Mutations in an antibody Fv modelled against the S1 motif domain of exoribonuclease 2

The target is the S1 motif domain of Xenorhabdus bovienii exoribonuclease 2: DKTFSAEIVDITRGGLRIRLVDNGAIAFVPGSFLHAVRDELQCSQETGSVLIKGEAVHRLNDIINVRIEEVRMETRNIVARPV

Starting Fv, with VH and VL each numbered sequentially: VH: QVQLTESGPGLVAPSQSLSITCTVSGFDLSKYPLHWVRQPPGKGLEWLVVITEKGEAAYNSALKSRLSISKDNSKSQVFLKMNSLQTDDTAMYYCARDPVLEYWGQGTTLTVSS VL: DIELTQSPATLSVTPGDSVSLSCRASQSVDLEFHWYQQKSHESPRLLIKYTFFLASGIPSRFSGSGSGTDFTLSINSVETEDFGMYFCQQTFSNPDTFGGGTKLEIK

Predicted structure:
């Protein structure tokens, strides 16, 4: 259960793409990991921000701490969770 | 080991209210959202509500006027109430733990009948 | 509400066959897509989370693929314990919704 530092490199309607600082790996943070009440979550690519109930909680290029939830090596998909 | 157990009245008359409880063990209820999902006999699954770890809730909009959810973290219990029951509310009611519904209770049957 | 349409409704197979179950969303759900198995008189059991990832304890003959609106659950060499109902779920937006199910039955 290691924690990794990661930079938010893209914000899409489905969540975040992040780059792990230590090794450059790209991971996905699903919107459901950002907020369980999905209708209160706004991930805006246009403004580069994530809002919960209208308040910005993340912005493009923020450094956040994550844990790796899942890795699928054959497709190189990584899912991470903010801590 | 994570366990969720639903309990409720079993049989309720139309127009009355449902109150069911999910009792959890093996995890801290203040750290995980919890969901209620129902399944009418022989039919599919219908999501009802989520309560967040902080106690905030989102309801299925079709049922929102009749549902309320609350919890007591110290008792490890989540409470679902539904008013104005009709026969088509007859279903198995499940609680399940977020983020993905990996842990489900065994369900409690509600029959709404005269 | 995001509708999930599962097909086929019923799939009759012989053990050892490989099969694919399809689920289509009425709008993109990105990768917020999950698969469950449900046997008679049991609670649903999570099989695949976030499109690709096996849930704990799920055999490797199960796999998931897809993105956006089209998702597939594949079972490589069906075993007798695999017969039952399969449901897809999206968690992209509230309300969370489930597909109507695919029944996997013995031919």
């Amino acid at each position: 259960d290691k924690t990794f530092s990661a930079e938010i490199v893209d914000i899409t309607r489905g969540g975040l793409r992040i780059r792990l600082v230590d090794n450059g790996a790209i991971a996905f943070v699903p919107g459901s990991f950002l907020h369980a009440v999905r209708d209160e979550l706004q991930c805006s690519q246009e403004t580069g921000s994530v809002l919960i109930k209208g308040e910005a909680v993340h912005r493009l290029n923020d450094i956040i701490n994550v844990r790796i939830e899942e890795v699928r090596m054959e497709t190189r998909n990584i899912v991470a969770r903010p801590v | 080991q994570v366990q969720l157990t639903e309990s409720g009245p079993g049989l309720v008359a139309p127009s009355q209210s449902l109150s069911i409880t999910c009792t959890v063990s093996g995890f801290d209820l203040s750290k995980y959202p919890l969901h209620w999902v129902r399944q009418p006999p022989g039919k599919g699954l219908e999501w009802l509500v989520v309560i967040t770890e902080k106690g905030e809730a989102a309801y299925n909009s079709a049922l929102k006027s009749r549902l309320s959810i609350s919890k007591d973290n110290s008792k490890s219990q989540v409470f679902l109430k539904m008013n104005s029951l009709q026969t088509d509310d007859t279903a198995m009611y499940y609680c399940a733990r977020d983020p993905v519904l990996e842990y489900w209770g065994q369900g409690t049957t509600l029959t709404v009948s005269s | 509400d995001i509708e999930l349409t599962q097909s086929p409704a019923t799939l009759s197979v012989t053990p050892g066959d490989s099969v694919s179950l399809s689920c289509r969303a009425s709008q993109s759900v990105d990768l917020e897509f999950h698969w469950y198995q449900q046997k008679s008189h049991e609670s649903p059991r999570l099989l695949i989370k976030y499109t690709f990832f096996l849930a704990s304890g799920i055999p490797s003959r199960f796999s998931g693929s897809g993105s956006g609106t089209d998702f597939t659950l594949s079972i490589n060499s069906v075993e007798t314990e695999d017969f039952g109902m399969y449901f897809c779920q999206q968690t992209f937006s509230n309300p969370d919704t489930f597909g109507g199910g695919t029944k996997l039955e013995i031919k």

All structures and binding effects described here are predicted by computation, not measured.

Mutant 1. VH A57L is predicted to bind about as well as the starting Fv, which serves as the first reference. Ala57 in CDR-H2 only grazes target Val37, and leucine does the same. The larger side chain finds no additional hydrophobic contact, which suggests that this position lies at the edge of the interface. The mutation is not retained.

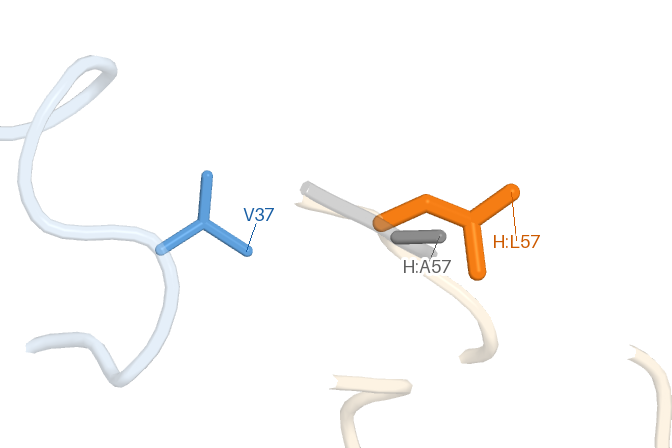
VH A57L near target Val37, with the old side chain in gray, the new one in orange and the target in blue. Throughout, dashed lines are the polar contacts of just the one model drawn; some don't hold up in repeat predictions, and the text doesn't count them.

Mutant 2. VH A58V is predicted to impair binding. In the reference, Ala58 of CDR-H2 rests against target Val37, but with valine here the complex cannot be modelled reliably, so the new contacts are unknown. A plausible reading is that the alanine methyl already fills the available space and a β-branched side chain crowds it. Ala58 stays.

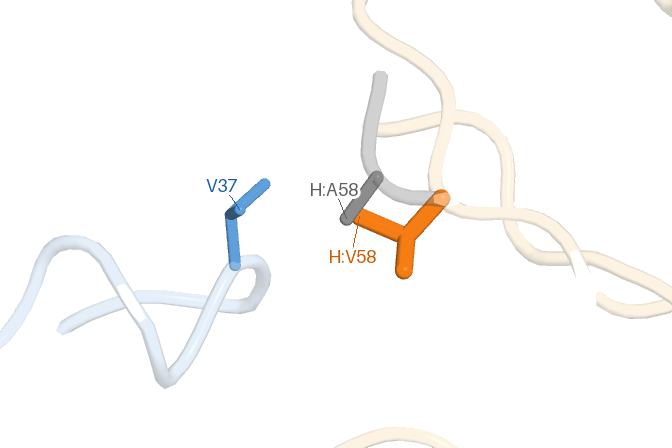
VH A58V beside target Val37.

Mutant 3. With VL S93D, predicted affinity increases. Ser93 in CDR-L3 lies at the fringe of target Arg38 and Asp39, whereas aspartate lightly contacts target Arg13 and Arg38. Elsewhere, VH Val50 gains a contact with target Ala36, and VL Asn94 gains a hydrogen bond to the backbone of that same residue. A negative charge near the arginines may be favorable, although no salt bridge forms and the direct contacts are too slight to establish the cause. This mutant becomes the reference.

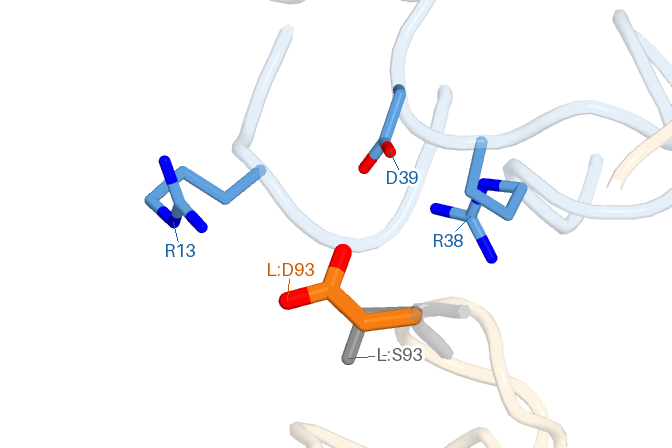
VL S93D with target Arg13, Arg38 and Asp39.

Mutant 4. VL E32W is predicted to destabilize the complex severely. Glu32 in CDR-L1 lies against target Pro30, hydrogen-bonds to the backbone of target Gly31 and Ser32 and to the Ser32 side chain, and forms a salt bridge with target Arg38. The tryptophan mutant yields no dependable model. An indole ring is much bulkier than a carboxylate and cannot accept hydrogen bonds in the same way, so it probably fits this polar site poorly. The mutation is discarded.

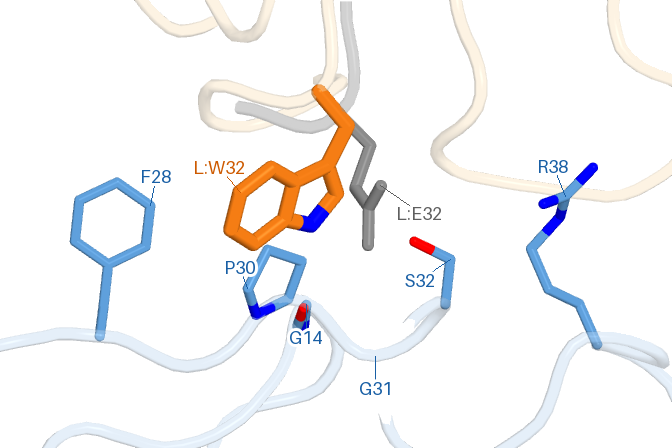
VL E32W with target Pro30, Gly31, Ser32 and Arg38 among the surrounding residues.

Mutant 5. VL F92L leaves predicted affinity essentially unchanged. Phe92 in CDR-L3 covers target Arg13 and Gly14, and its backbone hydrogen-bonds to target Arg38. Leucine keeps the Arg13 contact and the hydrogen bond but gives up Gly14. VL Asp30 gains a hydrogen bond to target Thr12 and VL Leu31 meets target Phe28, while VH Val50 and VL Asn94 lose their contacts with target Ala36. An aliphatic side chain thus appears able to stand in for the ring, but it brings no net advantage and Phe92 is kept.

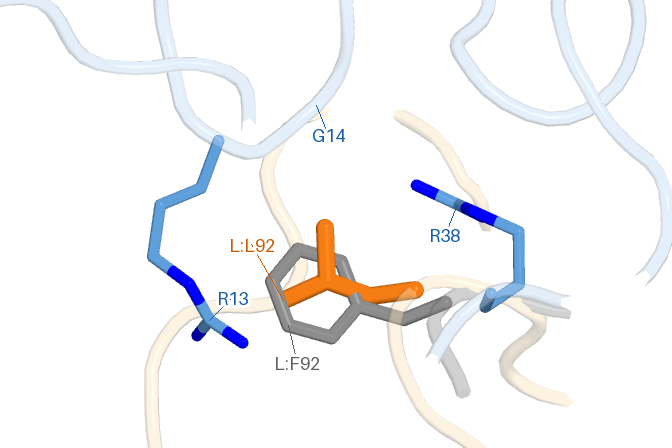
VL F92L with target Arg13, Gly14 and Arg38.

Mutant 6. VL L31E has no appreciable effect on predicted binding. Neither leucine nor glutamate at this CDR-L1 position makes a persistent contact with the target. The only shift is at VL Phe52, which exchanges its backbone hydrogen bond to target Arg72 for a packing contact with that residue. The added charge apparently has no partner to engage, and the reference stands.

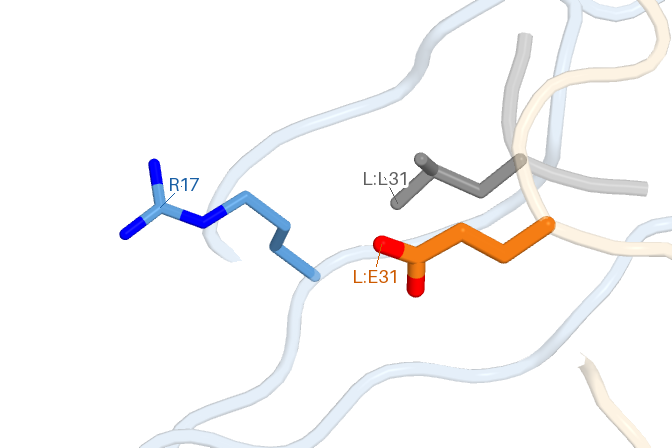
VL L31E with target Arg17.

Mutant 7. VL F92D is predicted to bind far more weakly. The mutation removes the ring that lies over target Arg13 and Gly14, and the mutant cannot be placed on the target with any certainty. Nearby arginines might seem to invite an acid, but the tolerance of leucine and the poor result with aspartate suggest that this position needs nonpolar bulk. A second carboxylate directly beside VL Asp93 may add to the cost. The mutation is rejected.

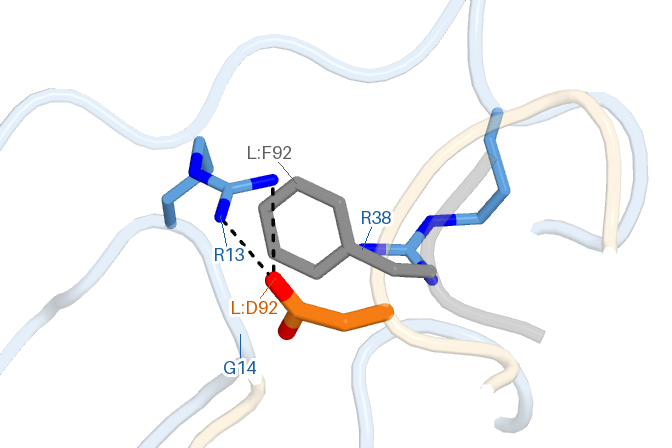
VL F92D with target Arg13, Gly14 and Arg38.

Mutant 8. VL F92Q+D93E is inferior to the reference by the score. Gln92 hydrogen-bonds to the backbone of target Arg13, but lacks both the packing of Phe92 against target Arg13 and Gly14 and its backbone hydrogen bond to target Arg38. Glu93, like Asp93, only brushes target Arg13 and Arg38. The contacts of VH Val50 and VL Asn94 with target Ala36 also disappear. The result fits a preference for a hydrophobic residue at VL position 92, although the effects of the two mutations cannot be separated. Neither is carried forward.

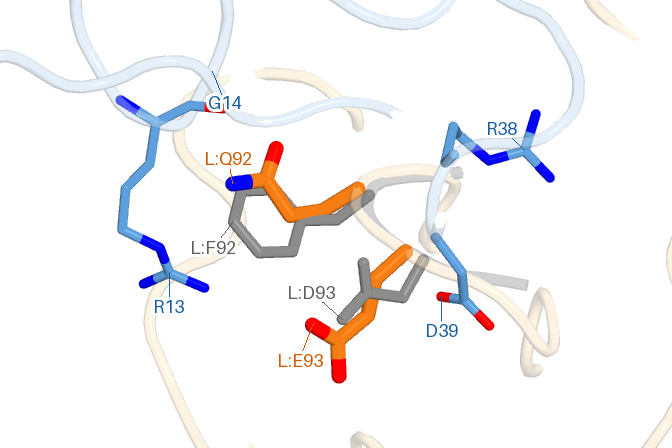
VL F92Q+D93E with target Arg13, Gly14, Arg38 and Asp39.

Mutant 9. For VL N94Y, predicted affinity decreases sharply. Asn94 in CDR-L3 sits against target Arg38 and hydrogen-bonds to the backbone of target Ala36 and Arg38. No reliable binding mode emerges with tyrosine. A compact amide is well suited to pairing with an exposed main chain, whereas a long, rigid phenol probably can neither reproduce that geometry nor fit the space. Asn94 is retained.

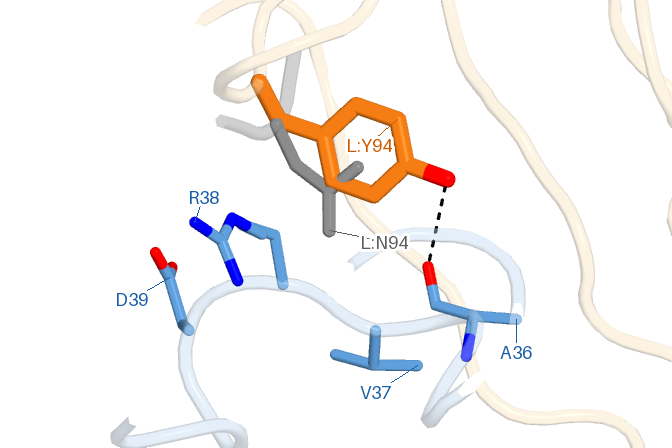
VL N94Y with target Ala36, Val37, Arg38 and Asp39.

Mutant 10. VH D28E is comparable to the reference in predicted binding. This CDR-H1 position makes no lasting contact with the target as either aspartate or glutamate. VH Val50 and VL Asn94 again lose their contacts with target Ala36, with no evident penalty, which suggests that these particular contacts contribute little. The reference is unchanged.

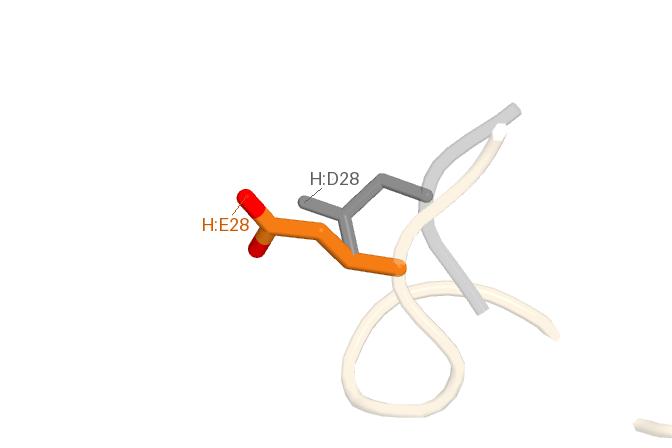
VH D28E, with no target residue close enough to be drawn.

Mutant 11. VL L54I is predicted neither to improve nor to impair binding. Leu54 in CDR-L2 does not engage the target consistently, and neither does isoleucine. Exchanging one hydrophobic isomer for another outside the contact surface leaves the modelled interface as it was, and the mutation is not adopted.

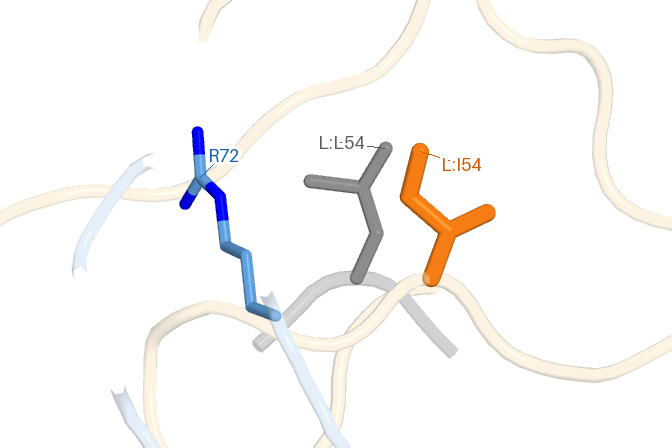
VL L54I with target Arg72.

Mutant 12. VL E32D is predicted to bind about as tightly as the reference. The shorter aspartate loses the hydrogen bonds to target Gly31 and Ser32 and the salt bridge with target Arg38, and only skims target Gly14, Phe28, Pro30 and Gly31. VL Asn94 also loses its hydrogen bond to target Ala36. New contacts may compensate, as VL Leu31, Tyr50 and Phe53 reach target Phe28, Val79 and Ile78, respectively. Taken with E32W, this suggests that a modestly sized acidic residue matters more here than the exact bonds of glutamate. Glu32 remains.

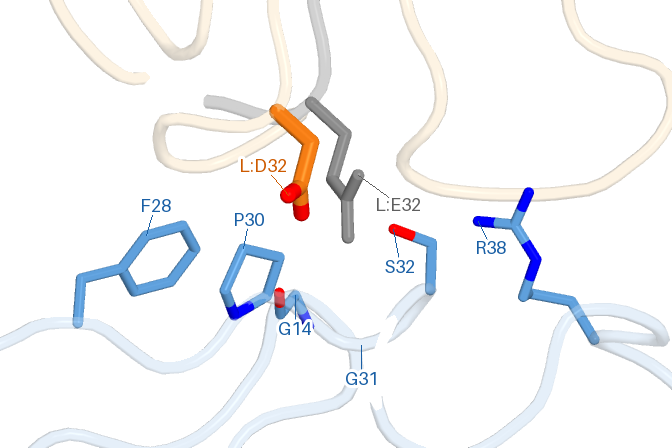
VL E32D with target Gly14, Phe28, Pro30, Gly31, Ser32 and Arg38.

Mutant 13. VL F52E is predicted to stabilize the complex. In the reference, Phe52 of CDR-L2 engages the target only through a hydrogen bond from its own backbone to target Arg72. Glutamate lies along Arg72, forms a salt bridge with it, and hydrogen-bonds to target Thr75 and Asn77. In addition, VH Glu56 comes against target Glu40 and VL Leu31 against target Phe28. The gain most likely comes from replacing an underused ring with a carboxylate that complements a basic, polar patch. The mutant is taken as the new reference.

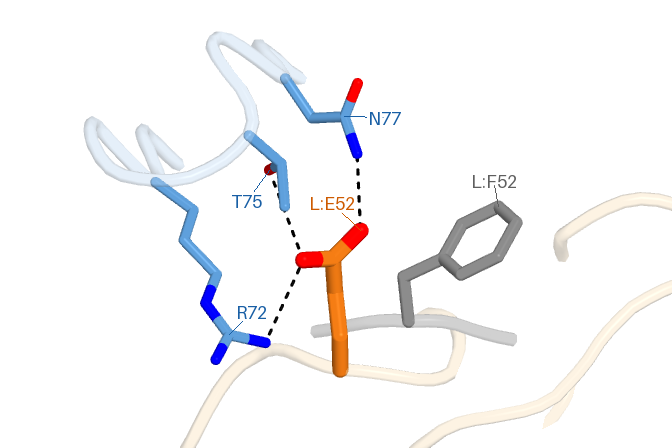
VL F52E with target Arg72, Thr75 and Asn77.

Mutant 14. VL Y50F is superior to the reference by the score. Tyrosine and phenylalanine at this CDR-L2 position both lie against target Pro30 and Phe33, and the only contact lost is that of VL Leu31 with target Phe28. The hydrogen bond that Tyr50 makes to target Ser32 in the starting Fv is already absent from the reference. Removing a hydroxyl with no target partner from a hydrophobic patch may lower the cost of desolvation, but the contacts alone do not explain the gain. Y50F is added to the reference.

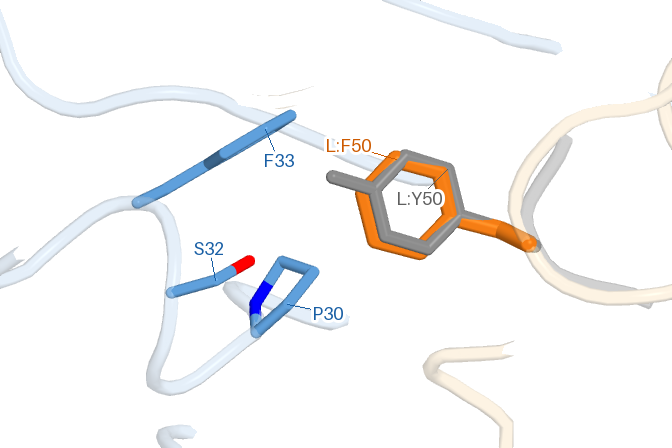
VL Y50F with target Pro30, Ser32 and Phe33.

Mutant 15. VH P99I + VL F33L is predicted to improve binding. VH Pro99 in CDR-H3 contacts only target Phe33, whereas isoleucine extends across target Ser32, Phe33 and Ala36. Meanwhile, VH Pro33 loses its contact with target Ala36. VL position 33 in CDR-L1 has no stable target contact as either phenylalanine or leucine. Broader nonpolar coverage by VH Ile99 is a plausible explanation, but an indirect effect of VL Leu33 on loop shape cannot be excluded because neither mutation is tested alone. Both are retained.

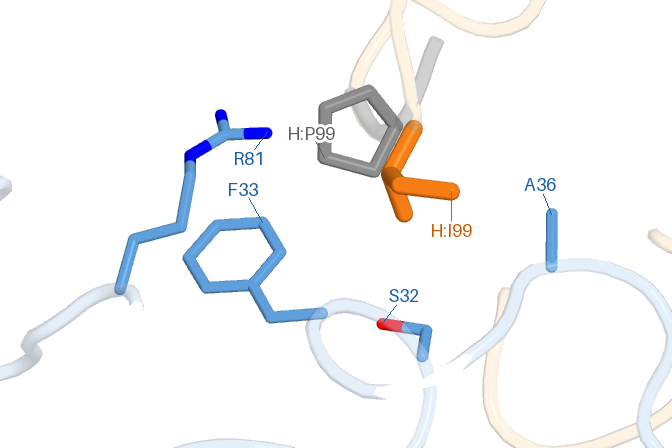
VH P99I with target Ser32, Phe33, Ala36 and Arg81.

The best design overall combines VH P99I with VL F33L+Y50F+F52E+S93D. It is predicted to bind far more tightly than the starting Fv, and its interface is modelled with confidence.

Final Fv: VH: QVQLTESGPGLVAPSQSLSITCTVSGFDLSKYPLHWVRQPPGKGLEWLVVITEKGEAAYNSALKSRLSISKDNSKSQVFLKMNSLQTDDTAMYYCARDIVLEYWGQGTTLTVSS VL: DIELTQSPATLSVTPGDSVSLSCRASQSVDLELHWYQQKSHESPRLLIKFTEFLASGIPSRFSGSGSGTDFTLSINSVETEDFGMYFCQQTFDNPDTFGGGTKLEIK

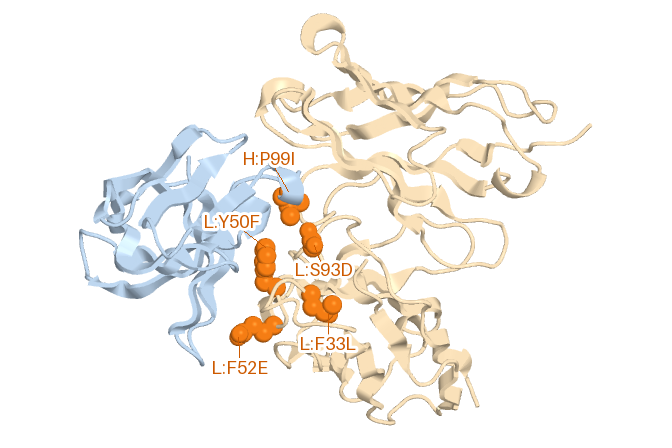
The whole final complex, with the target in pale blue, the Fv in pale orange and the side chains that differ from the start as orange spheres.

The predictions favor a binder that covers the target's hydrophobic patch with nonpolar side chains and meets the surrounding charges with complementary ones. In the final model, VL Phe50 covers target Pro30, Phe33 and Val79, VH Ile99 spans target Ser32, Phe33 and Ala36, and VL Phe53 lies across target Glu70 to Arg72, Asn77 and Val79. An acid is favored at VL position 52, where glutamate engages target Arg72, Thr75 and Asn77. Further salt bridges, not tested by mutation, join VL Lys49 to target Glu70, VH Glu56 to target Lys53 and VH Asp98 to target Arg81.

Around target Gly31 to Arg38, the predictions favor glutamate or aspartate at VL position 32, a compact amide at VL position 94 and alanine at VH position 58. In the adjoining part of CDR-L3, they prefer phenylalanine or leucine at VL position 92 and aspartate over serine at VL position 93, even though Asp93 ends up near the like charge of target Asp39. The changes to avoid are bulky aromatics at VL positions 32 and 94, an acid or possibly any polar residue at VL position 92, and β-branching at VH position 58. The single substitutions tried at the peripheral VH positions 28 and 57 and VL positions 31 and 54 offer no predicted benefit.